User: The target is Immunity protein 50, from Bacillales, possibly just one domain of it. What chemical problem does its surface pose for a nanobody?

Expert: The site mixes acidic side chains with hydrophobic ones. A binder has to cover the greasy parts without stranding charges away from water or a partner. Every structure and binding outcome here comes from modeling the two proteins together, not from measurement.

User: Here are the sequences, numbered sequentially along each chain rather than by an antibody scheme.

Target: MEENLKDMDFGYFIGQVVTGVNTDEHAPLVIQFEKGSLIVECPWRLCRNNEIILGETDCISAPDKFTYKEIYKIIGKKKIVGIDNFMGRFFVITFEDQIIFELFHASSYFEGWNLIGDNGFGLFTIPGGEYA

Starting nanobody: EVQLVESGGGTVQPGGSLRLSCEVSGTSFIMYAAGWDRQAPGKQRELVATITSRRPPKYADSVKGRFAISRDKDKNTVYLEMNNLKPEDTAVYYCDVWVLLLDTARLVKSWGQGTQVTVSS

The two are predicted to dock like this:
């Protein structure tokens, strides 16, 4: 039974490693896992031990210094140890080594993030902070 | 798998206009980004324009102010409005898209077969 009020089971992704981060500036930010992908079209940040170590603002505001390659340097080959979805508006992936990737769906008009598995799993945010 | 069908190419005089279309079809995909590239005889393929969901379109310097890219998400169609065409715009124009294939959860880039644009007096 798939009800909107039930917790999503992210177990398929736990233990998968980050195999790539898209570096093509003409495509969206995509985090690739062994058996899935996370498409990011919303604000995001990476934290380690409760400190922000890289954020979307850095890549937008200082593109000569910060690119998507910095993301892979931080999370590449790291295992997913947890995933938390807070009402579709705040999405958190916890990686090993206490690295946390935080996504903030922040648009009334645009999509935020989508998590896709090759087993048929699909969690798609929609404008306004809901999900399907 | 997705298929891209470009249309709208042709021959025009300098100063003329054309509108290219690229219709994307297939099963179980989501289009996240699109663009147009071109290749003139004897030259390397170059990026002309790109569009994503969150950022303003980007253009090659040689076409800024003359070309406009857009897309219709409901029709899975990408457009390139080309105005004030010059002989140096003569090329084969290729549509490209970044699509997520839902059955494999992989983001892939796909290309059309191209449409000829010729600008001659």
């Amino acid at each position: 039974m798939e009800e909107n009020l039930k917790d999503m089971d992210f177990g398929y992704f736990i233990g998968q490693v980050v195999t790539g981060v898209n570096t093509d500036e003409h495509a969206p930010l995509v985090i690739q896992f062994e058996k899935g992908s996370l498409i990011v079209e919303c604000p995001w940040r990476l934290c380690r031990n409760n400190e922000i170590i890289l954020g979307e603002t850095d890549c937008i505001s200082a593109p000569d210094k910060f690119t998507y390659k910095e993301i892979y340097k931080i999370i590449g080959k790291k295992k997913i140890v947890g995933i938390d979805n807070f009402m579709g508006r705040f999405f958190v992936i916890t990686f090993e080594d206490q690295i946390i990737f935080e996504l903030f769906h922040a648009s009334s008009y645009f999509e935020g993030w989508n998590l896709i598995g090759d087993n048929g799993f699909g969690l798609f945010t929609i404008p306004g902070g809901e999900y399907a | 798998e997705v298929q891209l069908v470009e249309s709208g190419g042709g021959t025009v005089q300098p100063g003329g206009s054309l509108r290219l279309s690229c219709e994307v079809s297939g099963t179980s995909f989501i289009m996240y980004a699109a663009g147009w590239d071109r290749q003139a005889p004897g030259k390397q393929r170059e990026l002309v324009a790109t569009i994503t969901s969150r950022r303003p379109p980007k253009y090659a310097d040689s076409v800024k102010g003359r070309f406009a890219i857009s897309r219709d998400k409901d029709k899975n169609t990408v457009y390139l409005e080309m105005n004030n065409l010059k002989p140096e715009d003569t090329a084969v124009y290729y549509c490209d898209v970044w699509v997520l294939l839902l059955d494999t959860a992989r983001l892939v880039k796909s290309w059309g077969q191209g449409t000829q644009v010729t600008v001659s007096s």

All replacements are in the nanobody. What does p.Asp103Ser in CDR3 do?

Expert: It is predicted to bind worse. Binder Asp103 only grazes target Asp118, and the serine variant cannot be placed reliably, so the contacts offer no explanation.

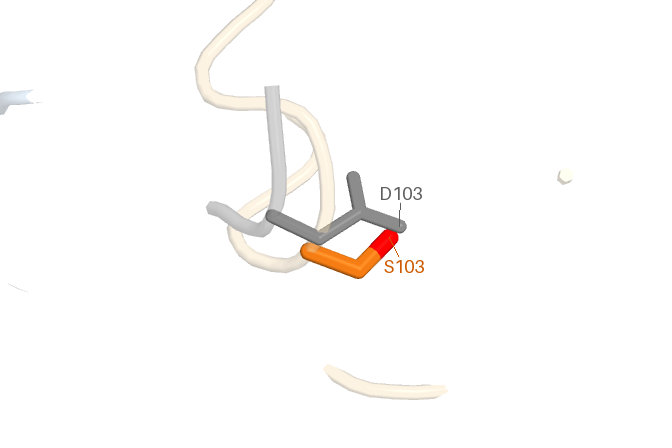
Close-up of p.Asp103Ser, old side chain gray and new orange, with no target residue (blue in these views) near enough to draw. The close-ups each come from a single predicted structure, whose polar contacts are dashed; the discussion ignores those that don't recur across predictions.

User: And p.Leu100Phe, in the same loop?

Expert: It scores level with the start. The ring keeps leucine's contacts with target Ile39 and Ile116 and adds Asn114, but the binder shifts and its Leu102 leaves target Ile116. Gains and losses may cancel.

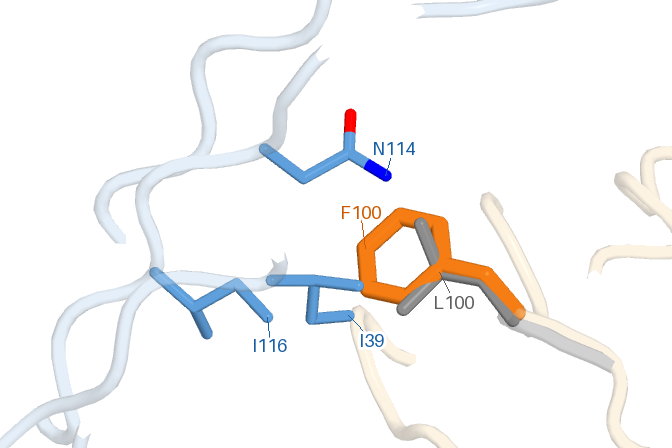
p.Leu100Phe with target Ile39, Asn114 and Ile116.

User: What about p.Ser53Asn + p.Arg55Met in CDR2?

Expert: The pair scores far below the start. Binder Ser53 originally hydrogen-bonds to target Glu41, while Arg55 brushes target Tyr68. With no dependable model of the variant, neither replacement can be singled out.

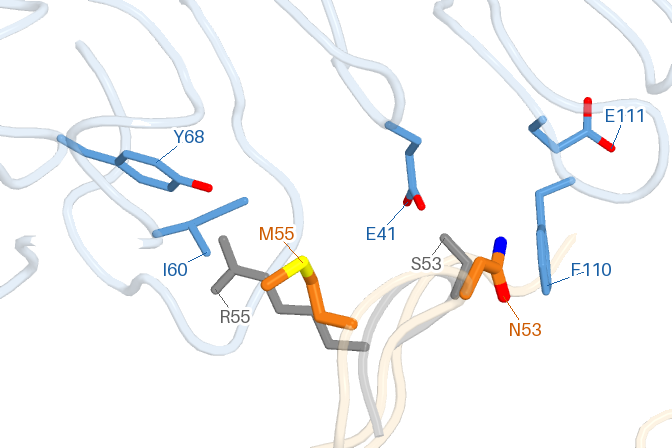
p.Ser53Asn + p.Arg55Met near target Glu41, Tyr68 and Glu111.

User: How does p.Ser53His fare?

Expert: Predicted binding is essentially unchanged. Histidine keeps the hydrogen bond to target Glu41, adds one to its backbone and touches target Phe110. However, the binder moves and its Arg54 loses its own bond to that backbone, perhaps an even trade. The start remains the best design so far.

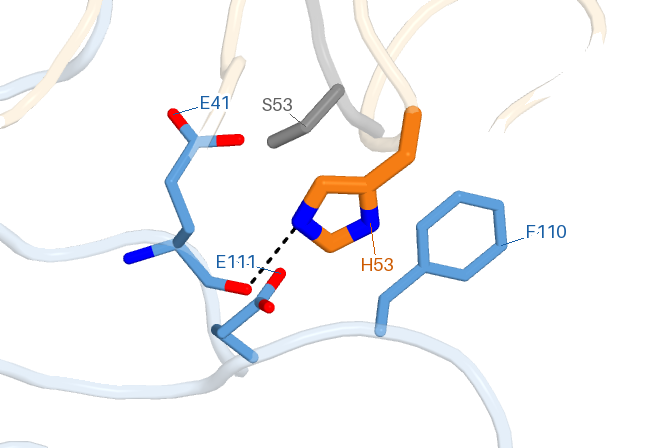
p.Ser53His with target Glu41, Phe110 and Glu111.

User: Next door, p.Arg54Lys?

Expert: Lysine is predicted to bind more weakly. Binder Arg54 forms a salt bridge with target Glu56, hydrogen-bonds to the Glu41 backbone and lies against Cys42. The variant's placement is uncertain, but positive charge alone appears insufficient here.

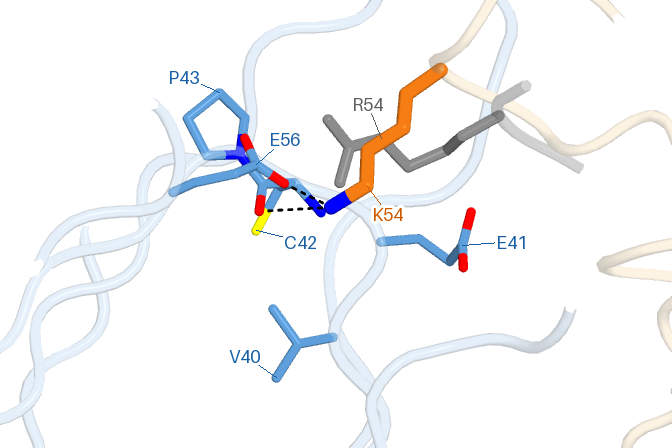
p.Arg54Lys with target Glu41, Cys42 and Glu56.

User: What of p.Ser53Ala + p.Trp98Met, spanning CDR2 and CDR3?

Expert: This is predicted to bind far worse. Alanine lacks the hydroxyl that bonds to target Glu41, and methionine replaces a broad ring resting on target Asp24 and Ala27. Either could matter, and no trustworthy arrangement emerges.

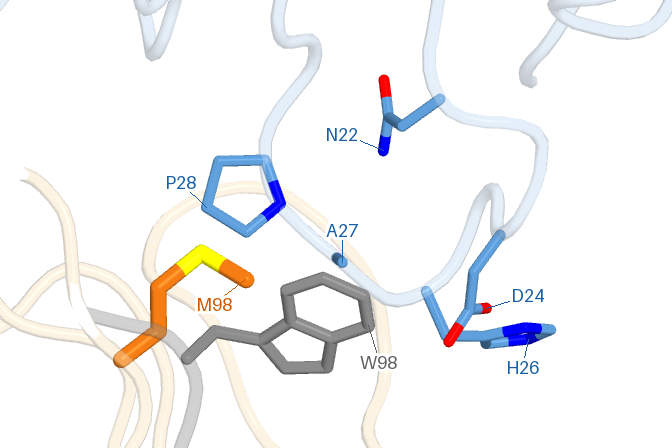
p.Trp98Met with target Asp24, Ala27 and Pro28.

User: And p.Arg55Tyr alone?

Expert: It scores below the start. Binder Arg55 makes only glancing contact with target Tyr68 and the variant has no reliable fit, leaving the cause unclear.

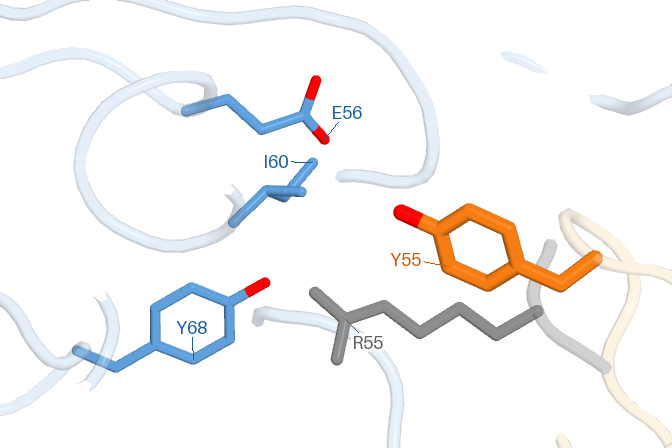
p.Arg55Tyr near target Glu56, Ile60 and Tyr68.

User: What happens with p.Thr52Arg + p.Arg54Trp, both in CDR2?

Expert: The pair is predicted to bind far more tightly and becomes the best design so far. Binder Thr52 hardly reaches target His26, whereas Arg52 forms a salt bridge with target Glu56 and hydrogen-bonds to Tyr68 and the Ala27 backbone. Binder Trp54 keeps the bond to the target's Glu41 backbone and spreads over Pro43, Glu56, Ile60 and Phe110. As the binder resettles, its Arg55 also engages that backbone and Glu56.

Plausibly, position 52 takes over charge pairing while position 54 covers hydrophobic surface, though this step cannot divide the credit. Both replacements carry forward.

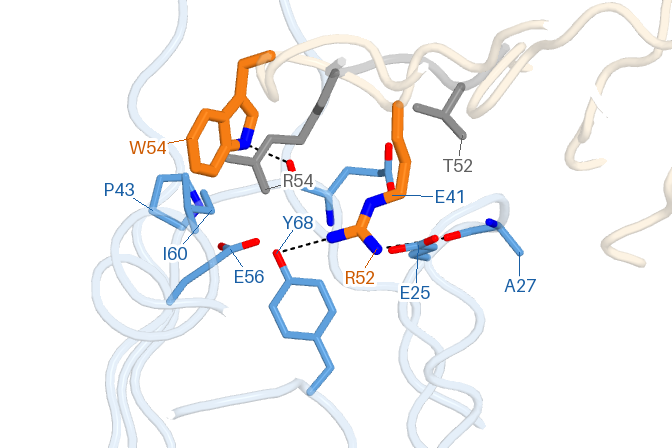
p.Thr52Arg + p.Arg54Trp with target Ala27, Glu41, Pro43, Glu56, Ile60 and Tyr68.

User: From there, p.Met31Asp in CDR1 + p.Trp54Arg?

Expert: Predicted binding is far worse. Binder position 31 only skims target Glu111 either way. Arg54 regains its bridge to target Glu56 but gives up Pro43, Ile60 and Phe110, and binder Arg52 switches from Glu56 to Glu41. Losing the ring may be costly, but so may adding an acid near Glu111.

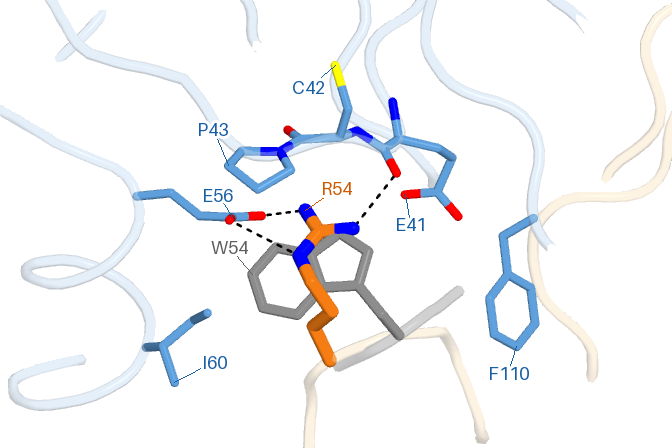
p.Trp54Arg with target Pro43, Glu56, Ile60 and Phe110.

User: How about p.Leu107Phe in CDR3?

Expert: It scores far below the best design so far. Phenylalanine keeps leucine's contacts with target Pro28 and Ile39 and adds Val30, while binder Arg52 stops resting on target Tyr68. The extra bulk may disturb the fit elsewhere.

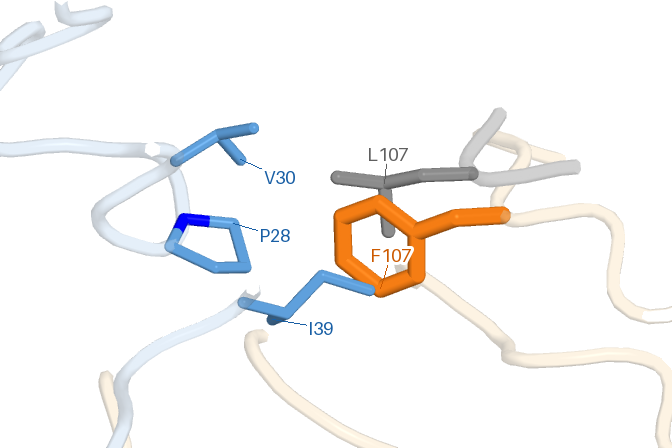
p.Leu107Phe with target Pro28, Val30 and Ile39.

User: And p.Tyr32Lys in CDR1 + p.Leu100Asn?

Expert: Together they are predicted to bind far more weakly. Binder Tyr32 lies across target Pro28, Ile39, Glu41 and Glu111 and hydrogen-bonds to Asn114; Leu100 now touches target Ile39, Asn114 and Phe124. Lysine gains a salt bridge to Glu41 and asparagine a hydrogen bond to Asn114, but both leave Ile39. The polar links apparently cannot repay the lost hydrophobic cover.

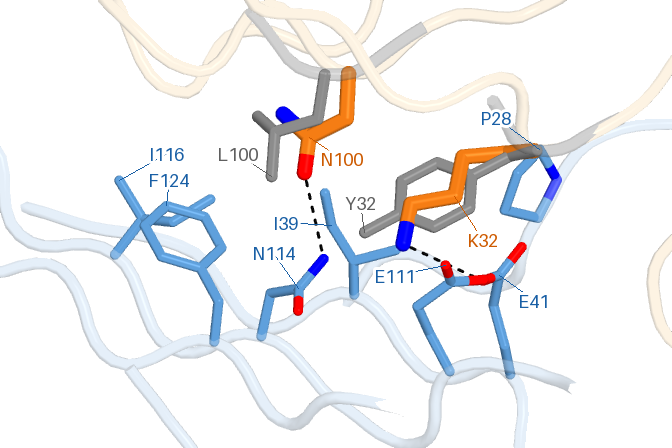
p.Tyr32Lys + p.Leu100Asn with target Ile39, Glu41, Asn114 and Phe124.

User: What about p.Ile30Val + p.Tyr32Val in CDR1?

Expert: This combination is predicted to bind worse. Binder position 30 stays peripheral. Val32 holds target Pro28 and Ile39 but loses Glu41, Glu111 and Asn114, and the binder shifts, breaking its Arg52 bridge to target Glu56. Valine may be too small, although the replacements are not separated.

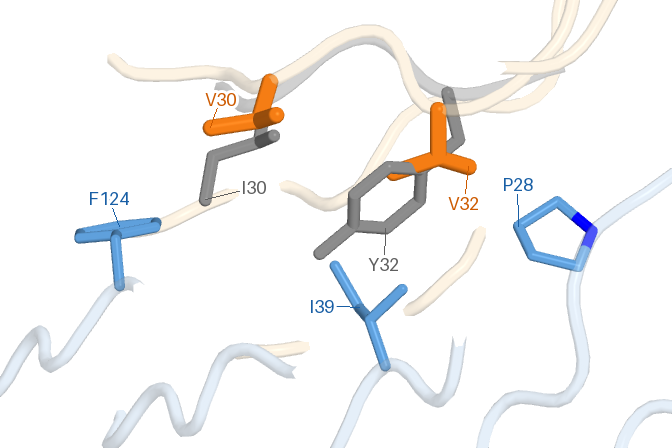
p.Ile30Val + p.Tyr32Val with target Pro28, Ile39 and Phe124.

User: And p.Tyr32Glu by itself?

Expert: Glutamate scores far below tyrosine. It still touches target Pro28 and Ile39, but puts negative charge beside target Glu41. Repulsion probably contributes as the binder moves and its Arg52 again loses target Glu56.

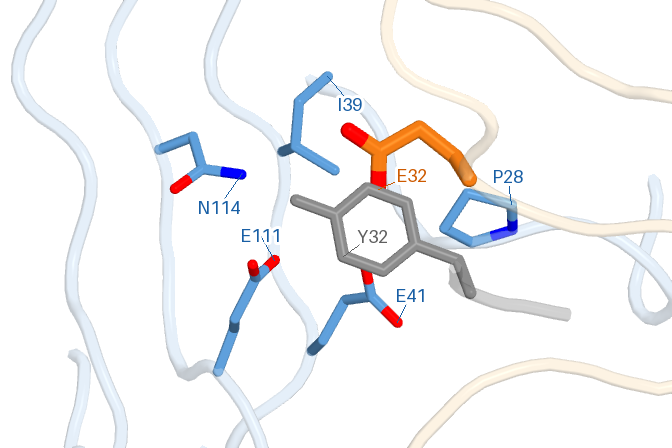
p.Tyr32Glu with target Pro28, Ile39 and Glu41.

User: Back in CDR2, p.Arg55Thr?

Expert: It is predicted to bind far more weakly. Threonine touches target Ile60 but forfeits arginine's salt bridge to Glu56 and hydrogen bond to the Glu41 backbone. Binder Arg52 loses Glu56 too, suggesting that the long, charged Arg55 helps organize this loop.

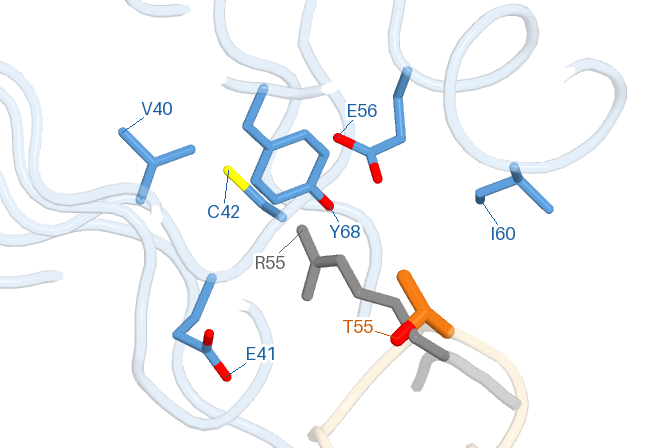
p.Arg55Thr with target Glu41, Glu56 and Ile60.

User: What does p.Tyr32Trp + p.Arg55His give?

Expert: The pair scores far below the best design so far. Binder Trp32 covers the same target residues as tyrosine, without the hydrogen bond to Asn114. His55 touches target Ile60, has a hydrogen bond to Glu56 instead of a salt bridge, and loses the Glu41 backbone. Removing Arg55 could suffice to explain this, so tryptophan's own effect is unknown.

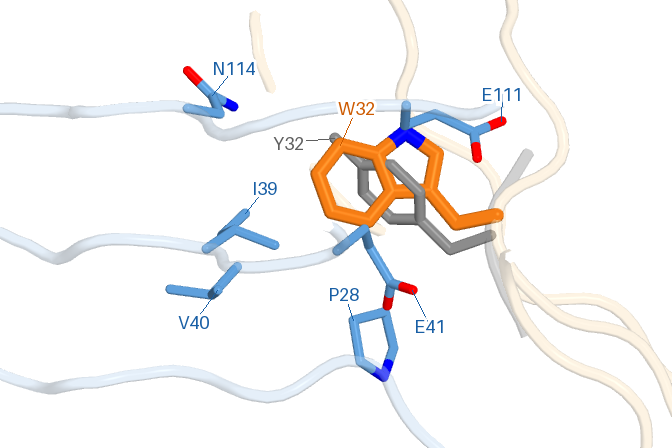
p.Tyr32Trp with target Pro28, Ile39, Glu41 and Asn114.

User: And p.Tyr32Phe?

Expert: Phenylalanine is predicted to bind better, and it carries forward into the best design so far. The ring still covers target Pro28, Ile39, Glu41 and Glu111, but the hydrogen bond to Asn114 is gone. No new contact explains the gain; perhaps burying the hydroxyl costs more than its bond returns.

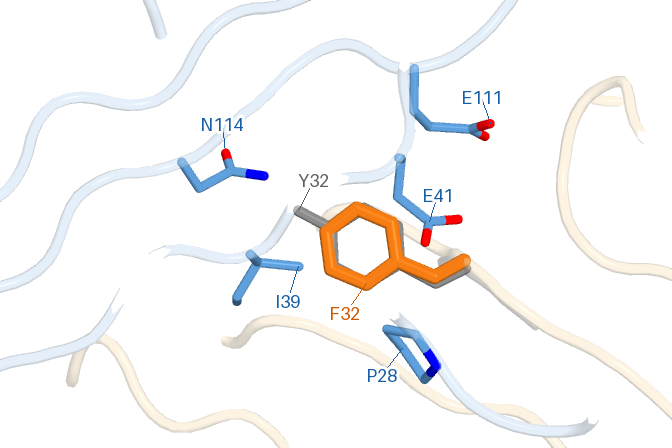
p.Tyr32Phe with target Pro28, Ile39, Glu41, Glu111 and Asn114.

User: What about p.Leu102Arg + p.Leu107Met in CDR3?

Expert: Predicted binding becomes far weaker. Binder Leu102 rests against target Phe124, which arginine merely brushes, while Met107 retains target Pro28 and Ile39. Binder Ser53 and Arg71 also lose their links to target Glu111. A charge may suit the Phe124 surface poorly, but methionine could contribute.

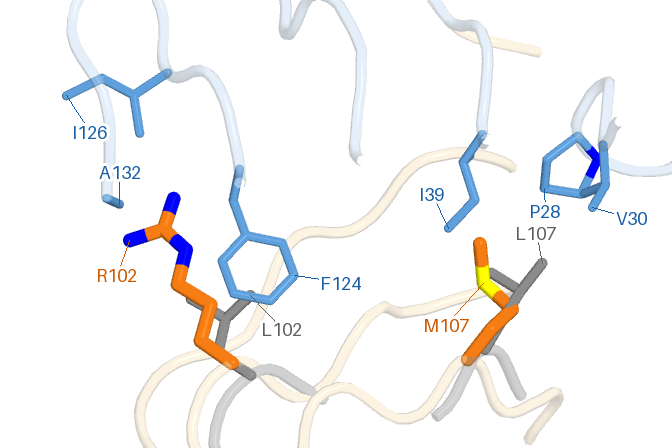
p.Leu102Arg + p.Leu107Met with target Pro28, Ile39 and Phe124.

User: And p.Leu102His?

Expert: Histidine scores far below leucine. It still meets target Phe124, and binder Pro56 loses target Ile60. That hardly explains so large a drop, though both replacements tried here are more polar than leucine.

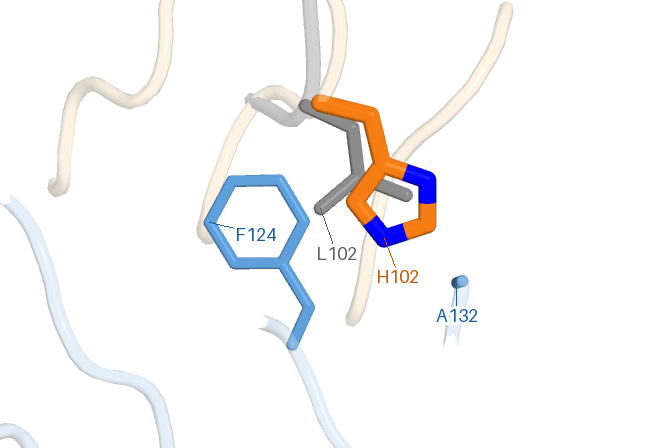
p.Leu102His with target Phe124 and Ala132.

User: Which design comes out best overall?

Expert: The one carrying p.Tyr32Phe + p.Thr52Arg + p.Arg54Trp. It is predicted to bind far better than the start, with a confidently modeled interface.

Final nanobody: EVQLVESGGGTVQPGGSLRLSCEVSGTSFIMFAAGWDRQAPGKQRELVATIRSWRPPKYADSVKGRFAISRDKDKNTVYLEMNNLKPEDTAVYYCDVWVLLLDTARLVKSWGQGTQVTVSS

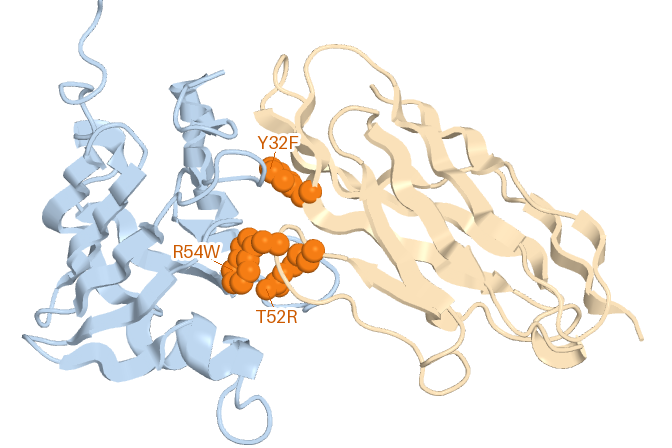
The final complex, target pale blue and binder pale orange, with side chains that differ from the start as orange spheres.

User: So what does this target want from a binder?

Expert: The predictions favor hydrophobic cover flanked by positive charges. In CDR2, that means arginines at binder positions 52 and 55 pairing with target Glu56, and tryptophan at 54 over target Pro43, Ile60 and Phe110. In CDR1, they favor phenylalanine at 32 across target Pro28 and Ile39. In CDR3, binder Trp98 covers target Ala27 and Pro28, while leucines at 100, 102 and 107 cover Ile39 and Phe124 between them. Binder Lys58 pairs with target Glu25, and framework Arg71 and Lys73 with target Glu111, though no step tests those residues.

The predictions argue against an acid at binder position 32, polar side chains at 102, an aromatic ring at 107 and replacing Arg55. An added contact or salt bridge is not enough to expect tighter binding, particularly when it displaces hydrophobic cover or unsettles the arginines around target Glu56.